Biochemist: The target is the chaperone modulator CbpM from Profundicola chukchiensis.

Target sequence: METRYIKITEFCENEKIETSFLLELNREGLLRLEKQEEVEYIDQNDLPQIEMFARWHYELGVNLEGIDAMRHMLERMKEMQRQIQILEKKLQL

Starting minibinder: SEEEDIAILVDYIDKVVVENDAAAKGSLLSYQERRAIVDQVLFAGMLELARRNPKAKRIFQRMFRDAAGLDGELREVARLFERELEELERRR

Computed backbone of the complex, before any changes:
């Protein structure tokens, strides 16, 4: 498990990100943290998403509620695009 | 700050849509069905805000481009936002 995992404190120190931000993302279901022996870890596969959320928050000033709303809306719009593609294929468009 | 104002406005749009969905609660829509409506109204609200506010436009365009860079399936969603925004700006 540890070959792909980074301690949250080490990541936050290196990236100059508040640990409370990542904990809040986890609390809202936007980020899964792996917990082992009372230490929380980040999955390296989630780094691009975490970095994107951090840019939105620290660089663009989007609050956590805005990140959550944007993420849910993006997933909904993606599903709608998939349904359009399915219908177009059925109608040979 | 404008950054704080934009985050508050996105949250305001979400609250307005949730309140309208609550008014339709007698129709027994599932949470997921209600959320889908909120998401579509949010997309439309972001377009209107971007049309009126150049800073919101820049921020939202960056968010869509970032998301499309992370998930290629979101490229079509990002293109949709850009096309609809250009159309709204042209029709004024």
């Amino acid at each position: 498990m540890e070959t792909r995992y980074i301690k949250i404190t080490e990541f936050c120190e290196n990236e100059k990100i508040e640990t409370s931000f990542l904990l809040e993302l986890n609390r809202e279901g936007l980020l899964r943290l792996e917990k082992q022996e009372e230490v929380e870890y980040i999955d390296q596969n989630d780094l691009p998403q975490i970095e994107m959320f951090a840019r939105w928050h620290y660089e663009l000033g989007v609050n956590l509620e805005g990140i959550d709303a944007m993420r849910h809306m993006l997933e909904r719009m993606k599903e709608m695009q998939r349904q359009i593609q399915i219908l177009e294929k059925k109608l040979q468009l | 700050s404008e950054e704080e104002d934009i985050a508050i406005l996105v949250d305001y749009i979400d609250k307005v849509v949730v309140e309208n969905d609550a008014a339709a609660k007698g129709s027994l829509l599932s949470y997921q069905e209600r959320r889908a409506i909120v998401d579509q109204v949010l997309f439309a609200g972001m377009l209107e805000l971007a049309r009126r506010n150049p800073k919101a436009k820049r921020i939202f365009q960056r968010m869509f481009r970032d998301a499309a860079g992370l998930d290629g399936e979101l490229r079509e969603v990002a293109r949709l936002f850009e096309r609809e925004l250009e159309e709204l700006e042209r029709r004024r």

Structural biologist: All the structures and effects on binding here are computed by a model rather than measured.

Biochemist: What does the binder mutation L9F do?

Structural biologist: The modelled interface is essentially unchanged, so the starting design remains the parent sequence. Neither leucine nor phenylalanine at this helix 1 position makes lasting contact with the target.

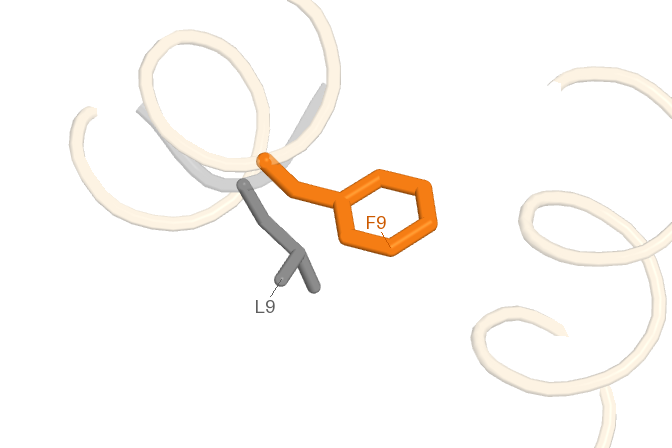
L9F, with the old side chain gray and the new one orange; target residues, blue in close-ups, are too distant to appear here. Here and below, any dashes link polar atoms that lie close in one sampled model; the text follows the consensus of the predictions, so the two can differ.

Biochemist: And L42I, in helix 2?

Structural biologist: The modelled interaction gets much weaker. Leucine rests against target A69 and M73, whereas isoleucine keeps only M73. Both are hydrophobic, so shape probably matters: isoleucine branches closer to the backbone and may fit this surface poorly.

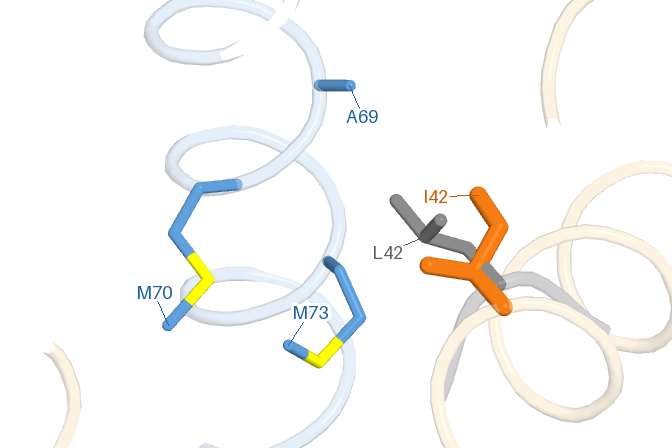
L42I beside target A69, M70 and M73.

Biochemist: What about E3M+R35E+R62L?

Structural biologist: It is predicted to impair binding. Binder position 3 loses a marginal contact, while position 35 trades packing against target H72 for a salt bridge with target R76. In helix 3, R62L keeps contact with target L60 but gives up the salt bridge to E59. That loss may matter, though the mutations cannot be separated.

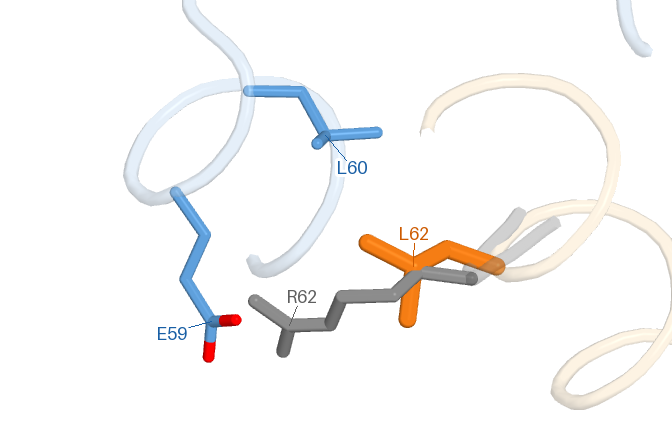
R62L with target E59 and L60.

Biochemist: How does I6A fare?

Structural biologist: Predicted binding stays about level, and the mutation is not kept. Isoleucine has no consistent partner at this helix 1 position; alanine meets target V62, apparently to little effect.

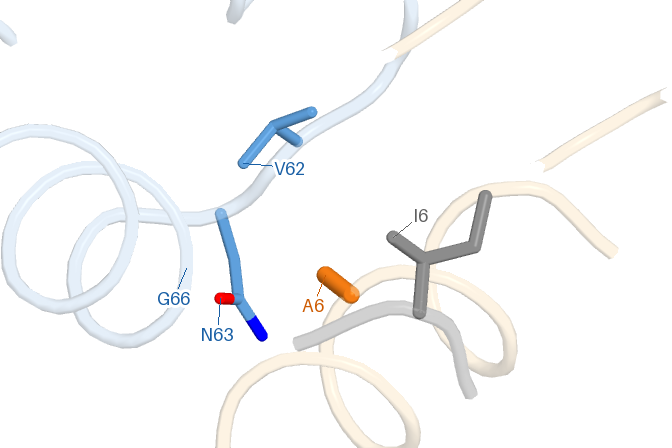
I6A near target V62, N63 and G66.

Biochemist: What happens with A7L+F43Y+D66R?

Structural biologist: The modelled interface deteriorates sharply, leaving no reliable bound arrangement. In the parent sequence, A7 has no regular partner, F43 lies against target M73 and M77, and D66 touches target M52, pairs with R55 and hydrogen-bonds to W56. Tyrosine might push a hydroxyl among the methionines, and arginine might repel target R55, but neither effect is isolated.

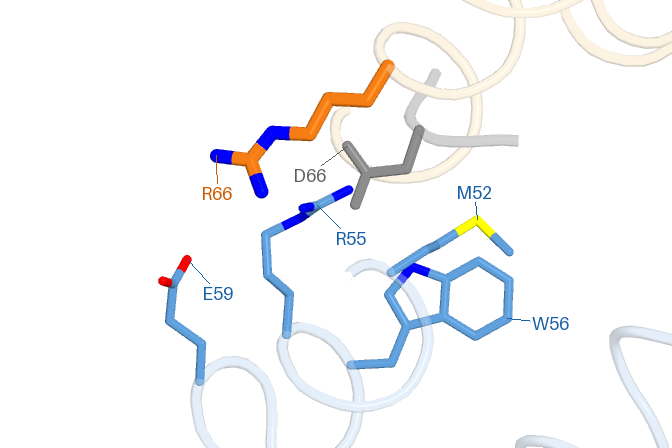
D66R overlaid on the parent's pose, with target M52, R55, W56 and E59.

Biochemist: And A36L, in helix 2?

Structural biologist: The modelled interface improves, and this variant becomes the parent sequence. Alanine touches target R76; leucine instead reaches target M80 and I84, plausibly covering more hydrophobic surface. Other contacts shift too: binder L42 now sits against target R76 and M77, and binder E73 gains target Q81 while losing its salt bridge to R82.

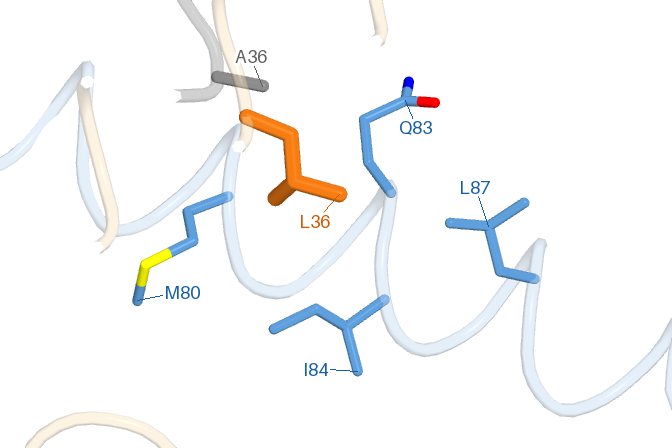
A36L with target M80, Q83, I84 and L87.

Biochemist: What does D39Y+L42F+R62S do on that background?

Structural biologist: It is predicted to impair binding severely. Binder position 39 extends from target M80 to M77 and I84 as well, and position 42 exchanges target R76 for M73. Serine 62 loses the salt bridge to target E59 and only grazes W56 and L60. Binder L36 and Q40 both lose target M80, so the new rings may displace useful packing.

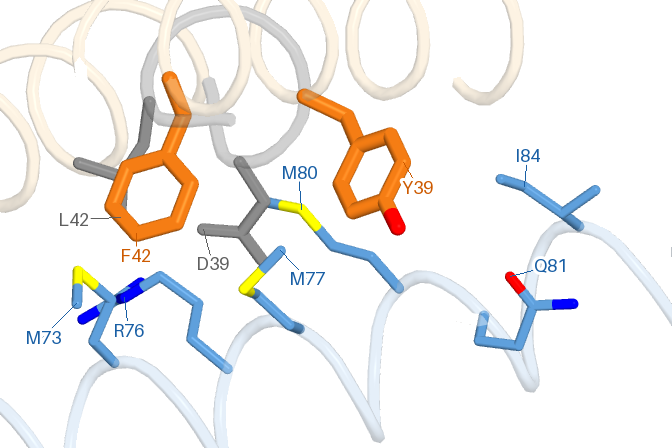
D39Y+L42F among target M73, R76, M77, M80, Q81 and I84.

Biochemist: How about R62M+D66F+E73F?

Structural biologist: The modelled interaction gets far weaker, and the binder cannot be placed with confidence. The parent's R62 and D66 form salt bridges with target E59 and R55, while its E73, in helix 4, lies against target Q81 and R82. Hydrophobic replacements cannot supply those charge pairs, which may explain the result.

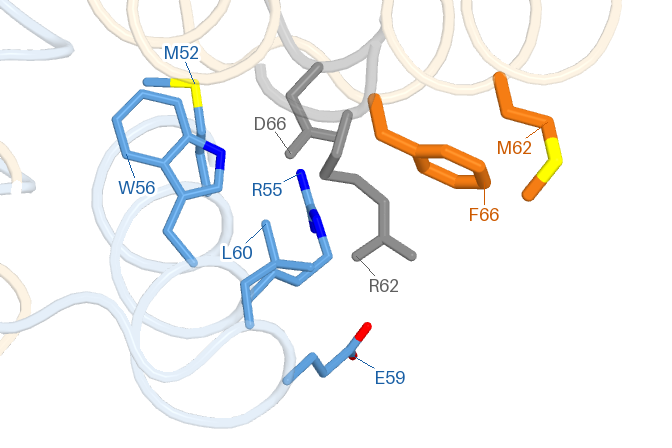
R62M+D66F overlaid on the parent's pose, with target M52, R55, W56, E59 and L60.

Biochemist: And E3R, near the binder's N terminus?

Structural biologist: The modelled interface holds steady, and the parent sequence stays. Glutamate touches target G61, V62 and N63, while arginine keeps only N63, suggesting that these loop contacts contribute little.

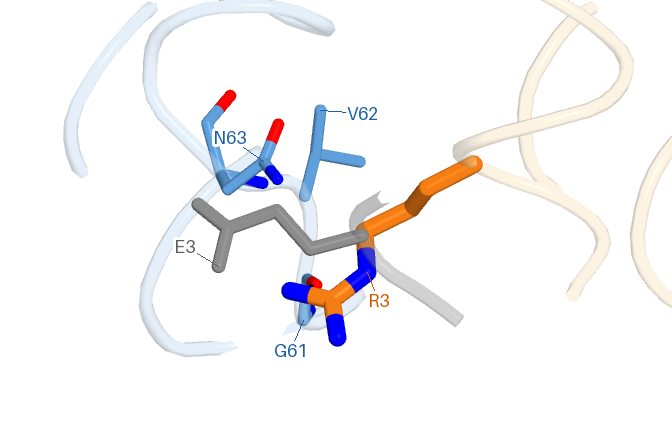
E3R beside target G61, V62 and N63.

Biochemist: What comes of I13L+L36Q+M63K?

Structural biologist: The modelled interface deteriorates greatly, with no dependable placement of the binder. Its I13 has no stable contact in the parent, but L36 covers target M80 and I84, and M63 nestles among target W56, M70, M73 and L74. Burying lysine's charge there is probably costly, and glutamine may suit the other hydrophobic patch less well than leucine.

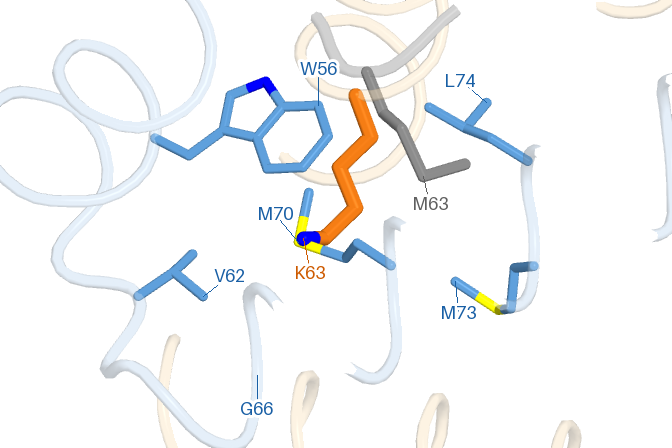
M63K overlaid on the parent's pose, with target W56, M70, M73 and L74.

Biochemist: What about E76H, in helix 4?

Structural biologist: This mutation is predicted to impair binding. Both side chains touch target Q81. Nearby, binder E73 loses target Q81 but gains K78 and a salt bridge to R82, and binder D71 loses its packing against target K78. These mixed changes offer no clear explanation.

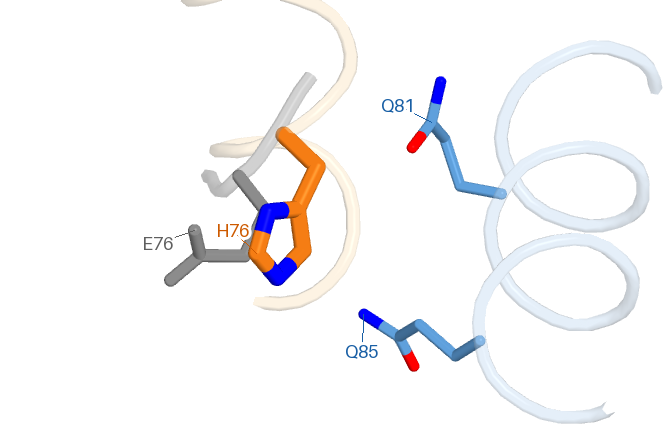
E76H with target Q81 and Q85.

Biochemist: And V10Y+L42A+L74H?

Structural biologist: The modelled interaction becomes much weaker. Tyrosine 10 keeps valine's partners, target A69 and M73. Alanine 42 loses target R76 and scarcely reaches M77. Histidine 74 keeps target K78 and hydrogen-bonds to E75, but loses target L74 and M77. Removing two leucines from around target M77 plausibly costs more than a hydrogen bond repays.

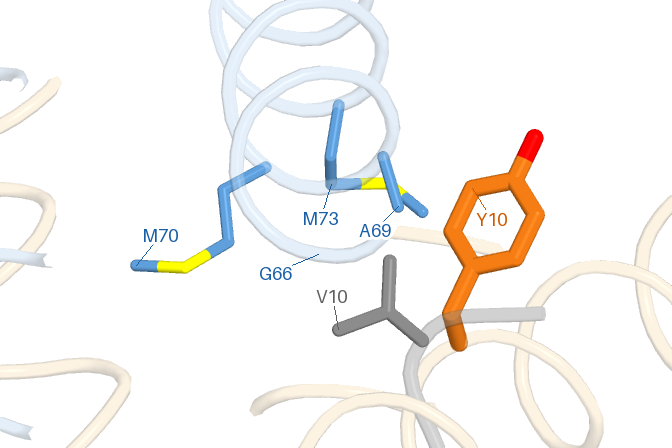
V10Y near target G66, A69, M70 and M73.

Biochemist: How does I59L+R62L+D66Y, all in helix 3, turn out?

Structural biologist: The modelled interface deteriorates. Leucine 59 adds target L60 to its contact with M70, and leucine 62 retains target L60. Tyrosine 66 lies against target R55, W56 and L60 and hydrogen-bonds to E59. However, the salt bridges to target R55 and E59 both disappear, and the added packing apparently does not compensate.

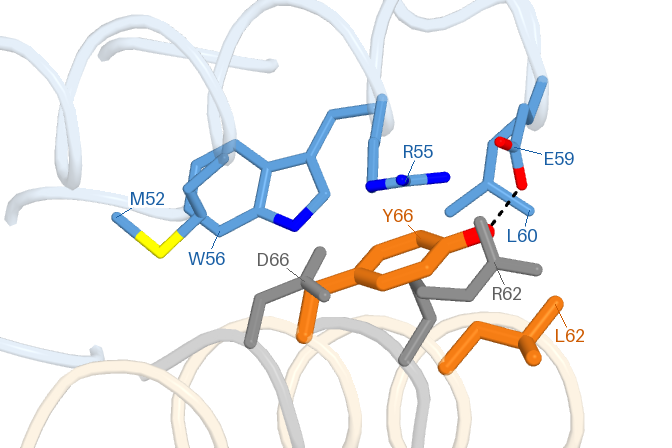
R62L+D66Y with target M52, R55, W56, E59 and L60.

Biochemist: What does E3F do?

Structural biologist: Predicted binding hardly changes, so it is not carried forward. Phenylalanine keeps target G61 and V62 but drops N63. Binder helix 1 picks up contacts with target H72 and M73, without evident benefit.

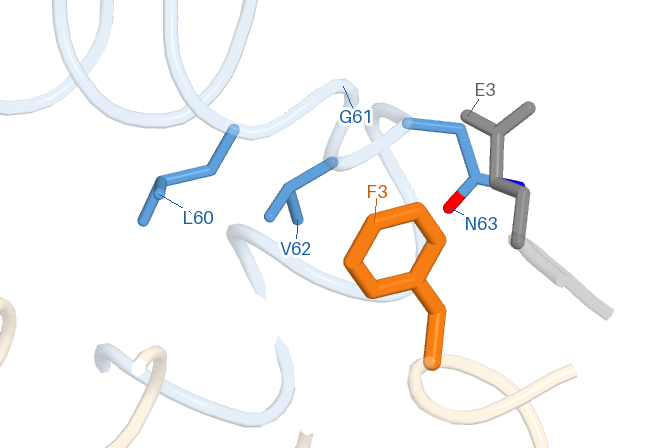
E3F beside target L60, G61, V62 and N63.

Biochemist: And Q40R+M63N+E76N?

Structural biologist: It is predicted to impair binding greatly, and no trustworthy complex emerges. In the parent sequence, Q40 touches target M80 and E76 touches target Q81. Asparagine at binder position 63 is shorter and more polar than methionine, so it probably suits the hydrophobic patch around target W56 and M70 poorly, though the other mutations may contribute.

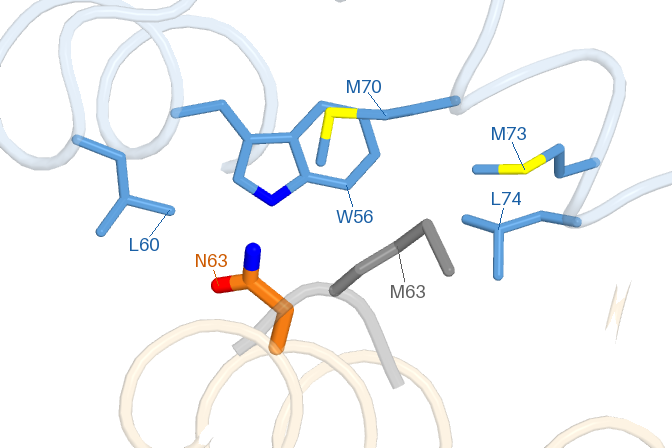
M63N overlaid on the parent's pose, with target W56, L60, M70, M73 and L74.

Biochemist: What happens with V10Y+L36V+L42Q?

Structural biologist: The modelled interaction gets weaker. Tyrosine 10 adds target H72. Glutamine 42 retains target R76 and M77 and hydrogen-bonds to R76 and the M73 backbone. Valine 36, however, loses target M80 and I84. Its shorter reach, or the added polarity at position 42, may outweigh the new contacts.

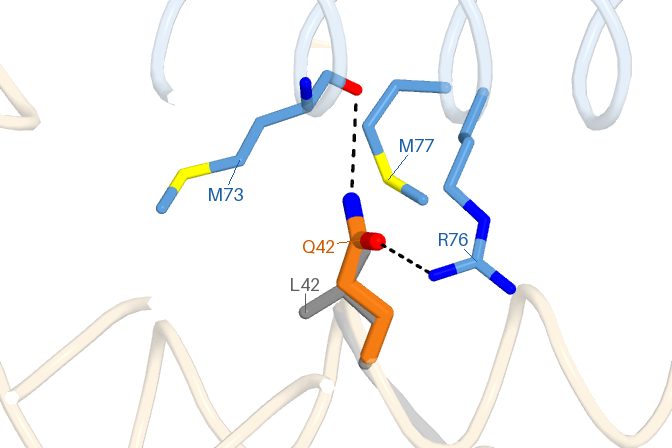
L42Q with target M73, R76 and M77.

Biochemist: How about I6A+D21E+L80R?

Structural biologist: The modelled interaction gets stronger, and all three mutations join the parent sequence. Position 6 moves from brushing target V62 to brushing G66, position 21 has no lasting contact either way, and arginine 80 skims target M80 and I84, where leucine has no regular partner. Such faint contacts do not explain the gain, and I6A alone makes little difference in the starting design.

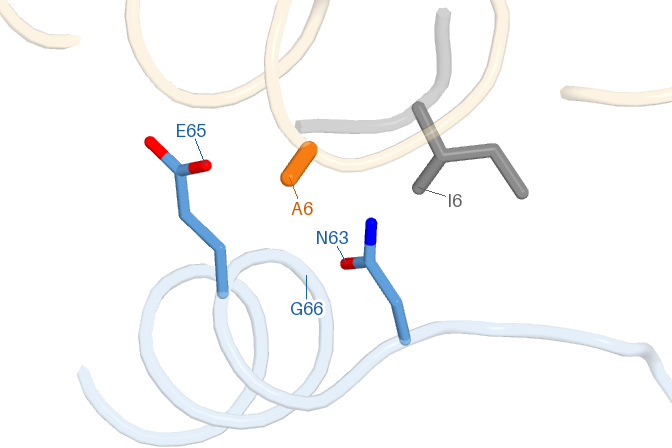
I6A near target N63, E65 and G66.

Biochemist: And E2R+D39N+E76Q?

Structural biologist: The modelled interface is about as good as before, so the parent sequence stays. Arginine 2 newly grazes target G61. Asparagine 39 replaces a salt bridge to target R76 with hydrogen bonds, and glutamine 76 adds hydrogen bonds to target Q81 and Q85. The gains and losses may cancel, and exposed hydrogen bonds must compete with water.

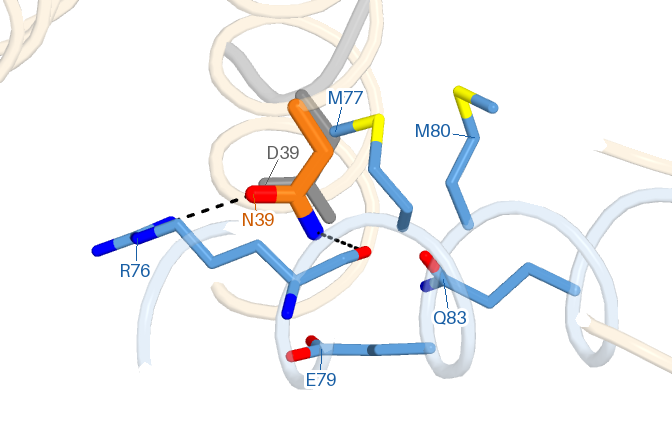
D39N with target R76, M77, E79, M80 and Q83.

Biochemist: Which design comes out best overall?

Structural biologist: The one carrying I6A+D21E+A36L+L80R, which has a confidently modelled interface and is predicted to bind better than the start.

Its sequence is: SEEEDAAILVDYIDKVVVENEAAAKGSLLSYQERRLIVDQVLFAGMLELARRNPKAKRIFQRMFRDAAGLDGELREVARRFERELEELERRR

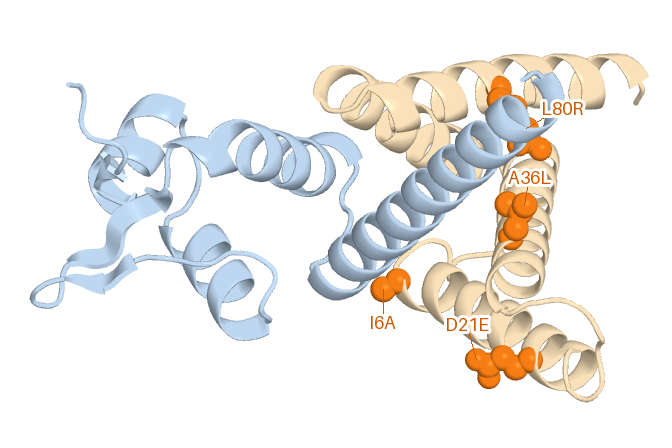
The final complex, with the target pale blue, the binder pale orange and side chains that differ from the start as orange spheres.

Biochemist: So what does this target want from a binder?

Structural biologist: The predictions favor well-fitted hydrophobic side chains along its methionine-rich helix. Leucine at binder position 36, beside target M80, is the only isolated gain, and position 42 prefers leucine to isoleucine. Binder F43, M63, F64 and L74 together cover target W56, M70, L74, M77 and M80, although the case for them rests on contacts or combined mutations.

Beside that surface, the predictions favor complementary charges: binder R62 opposite target E59, and binder D66 opposite target R55 and W56. Binder position 76 accepts glutamate or, in one combination, glutamine, but fares worse with histidine, while positions 3 and 9 tolerate the changes tried. The predictions argue against polar residues at binder position 63, shortening the interface leucines, and trading the helix 3 salt bridges for hydrophobic bulk.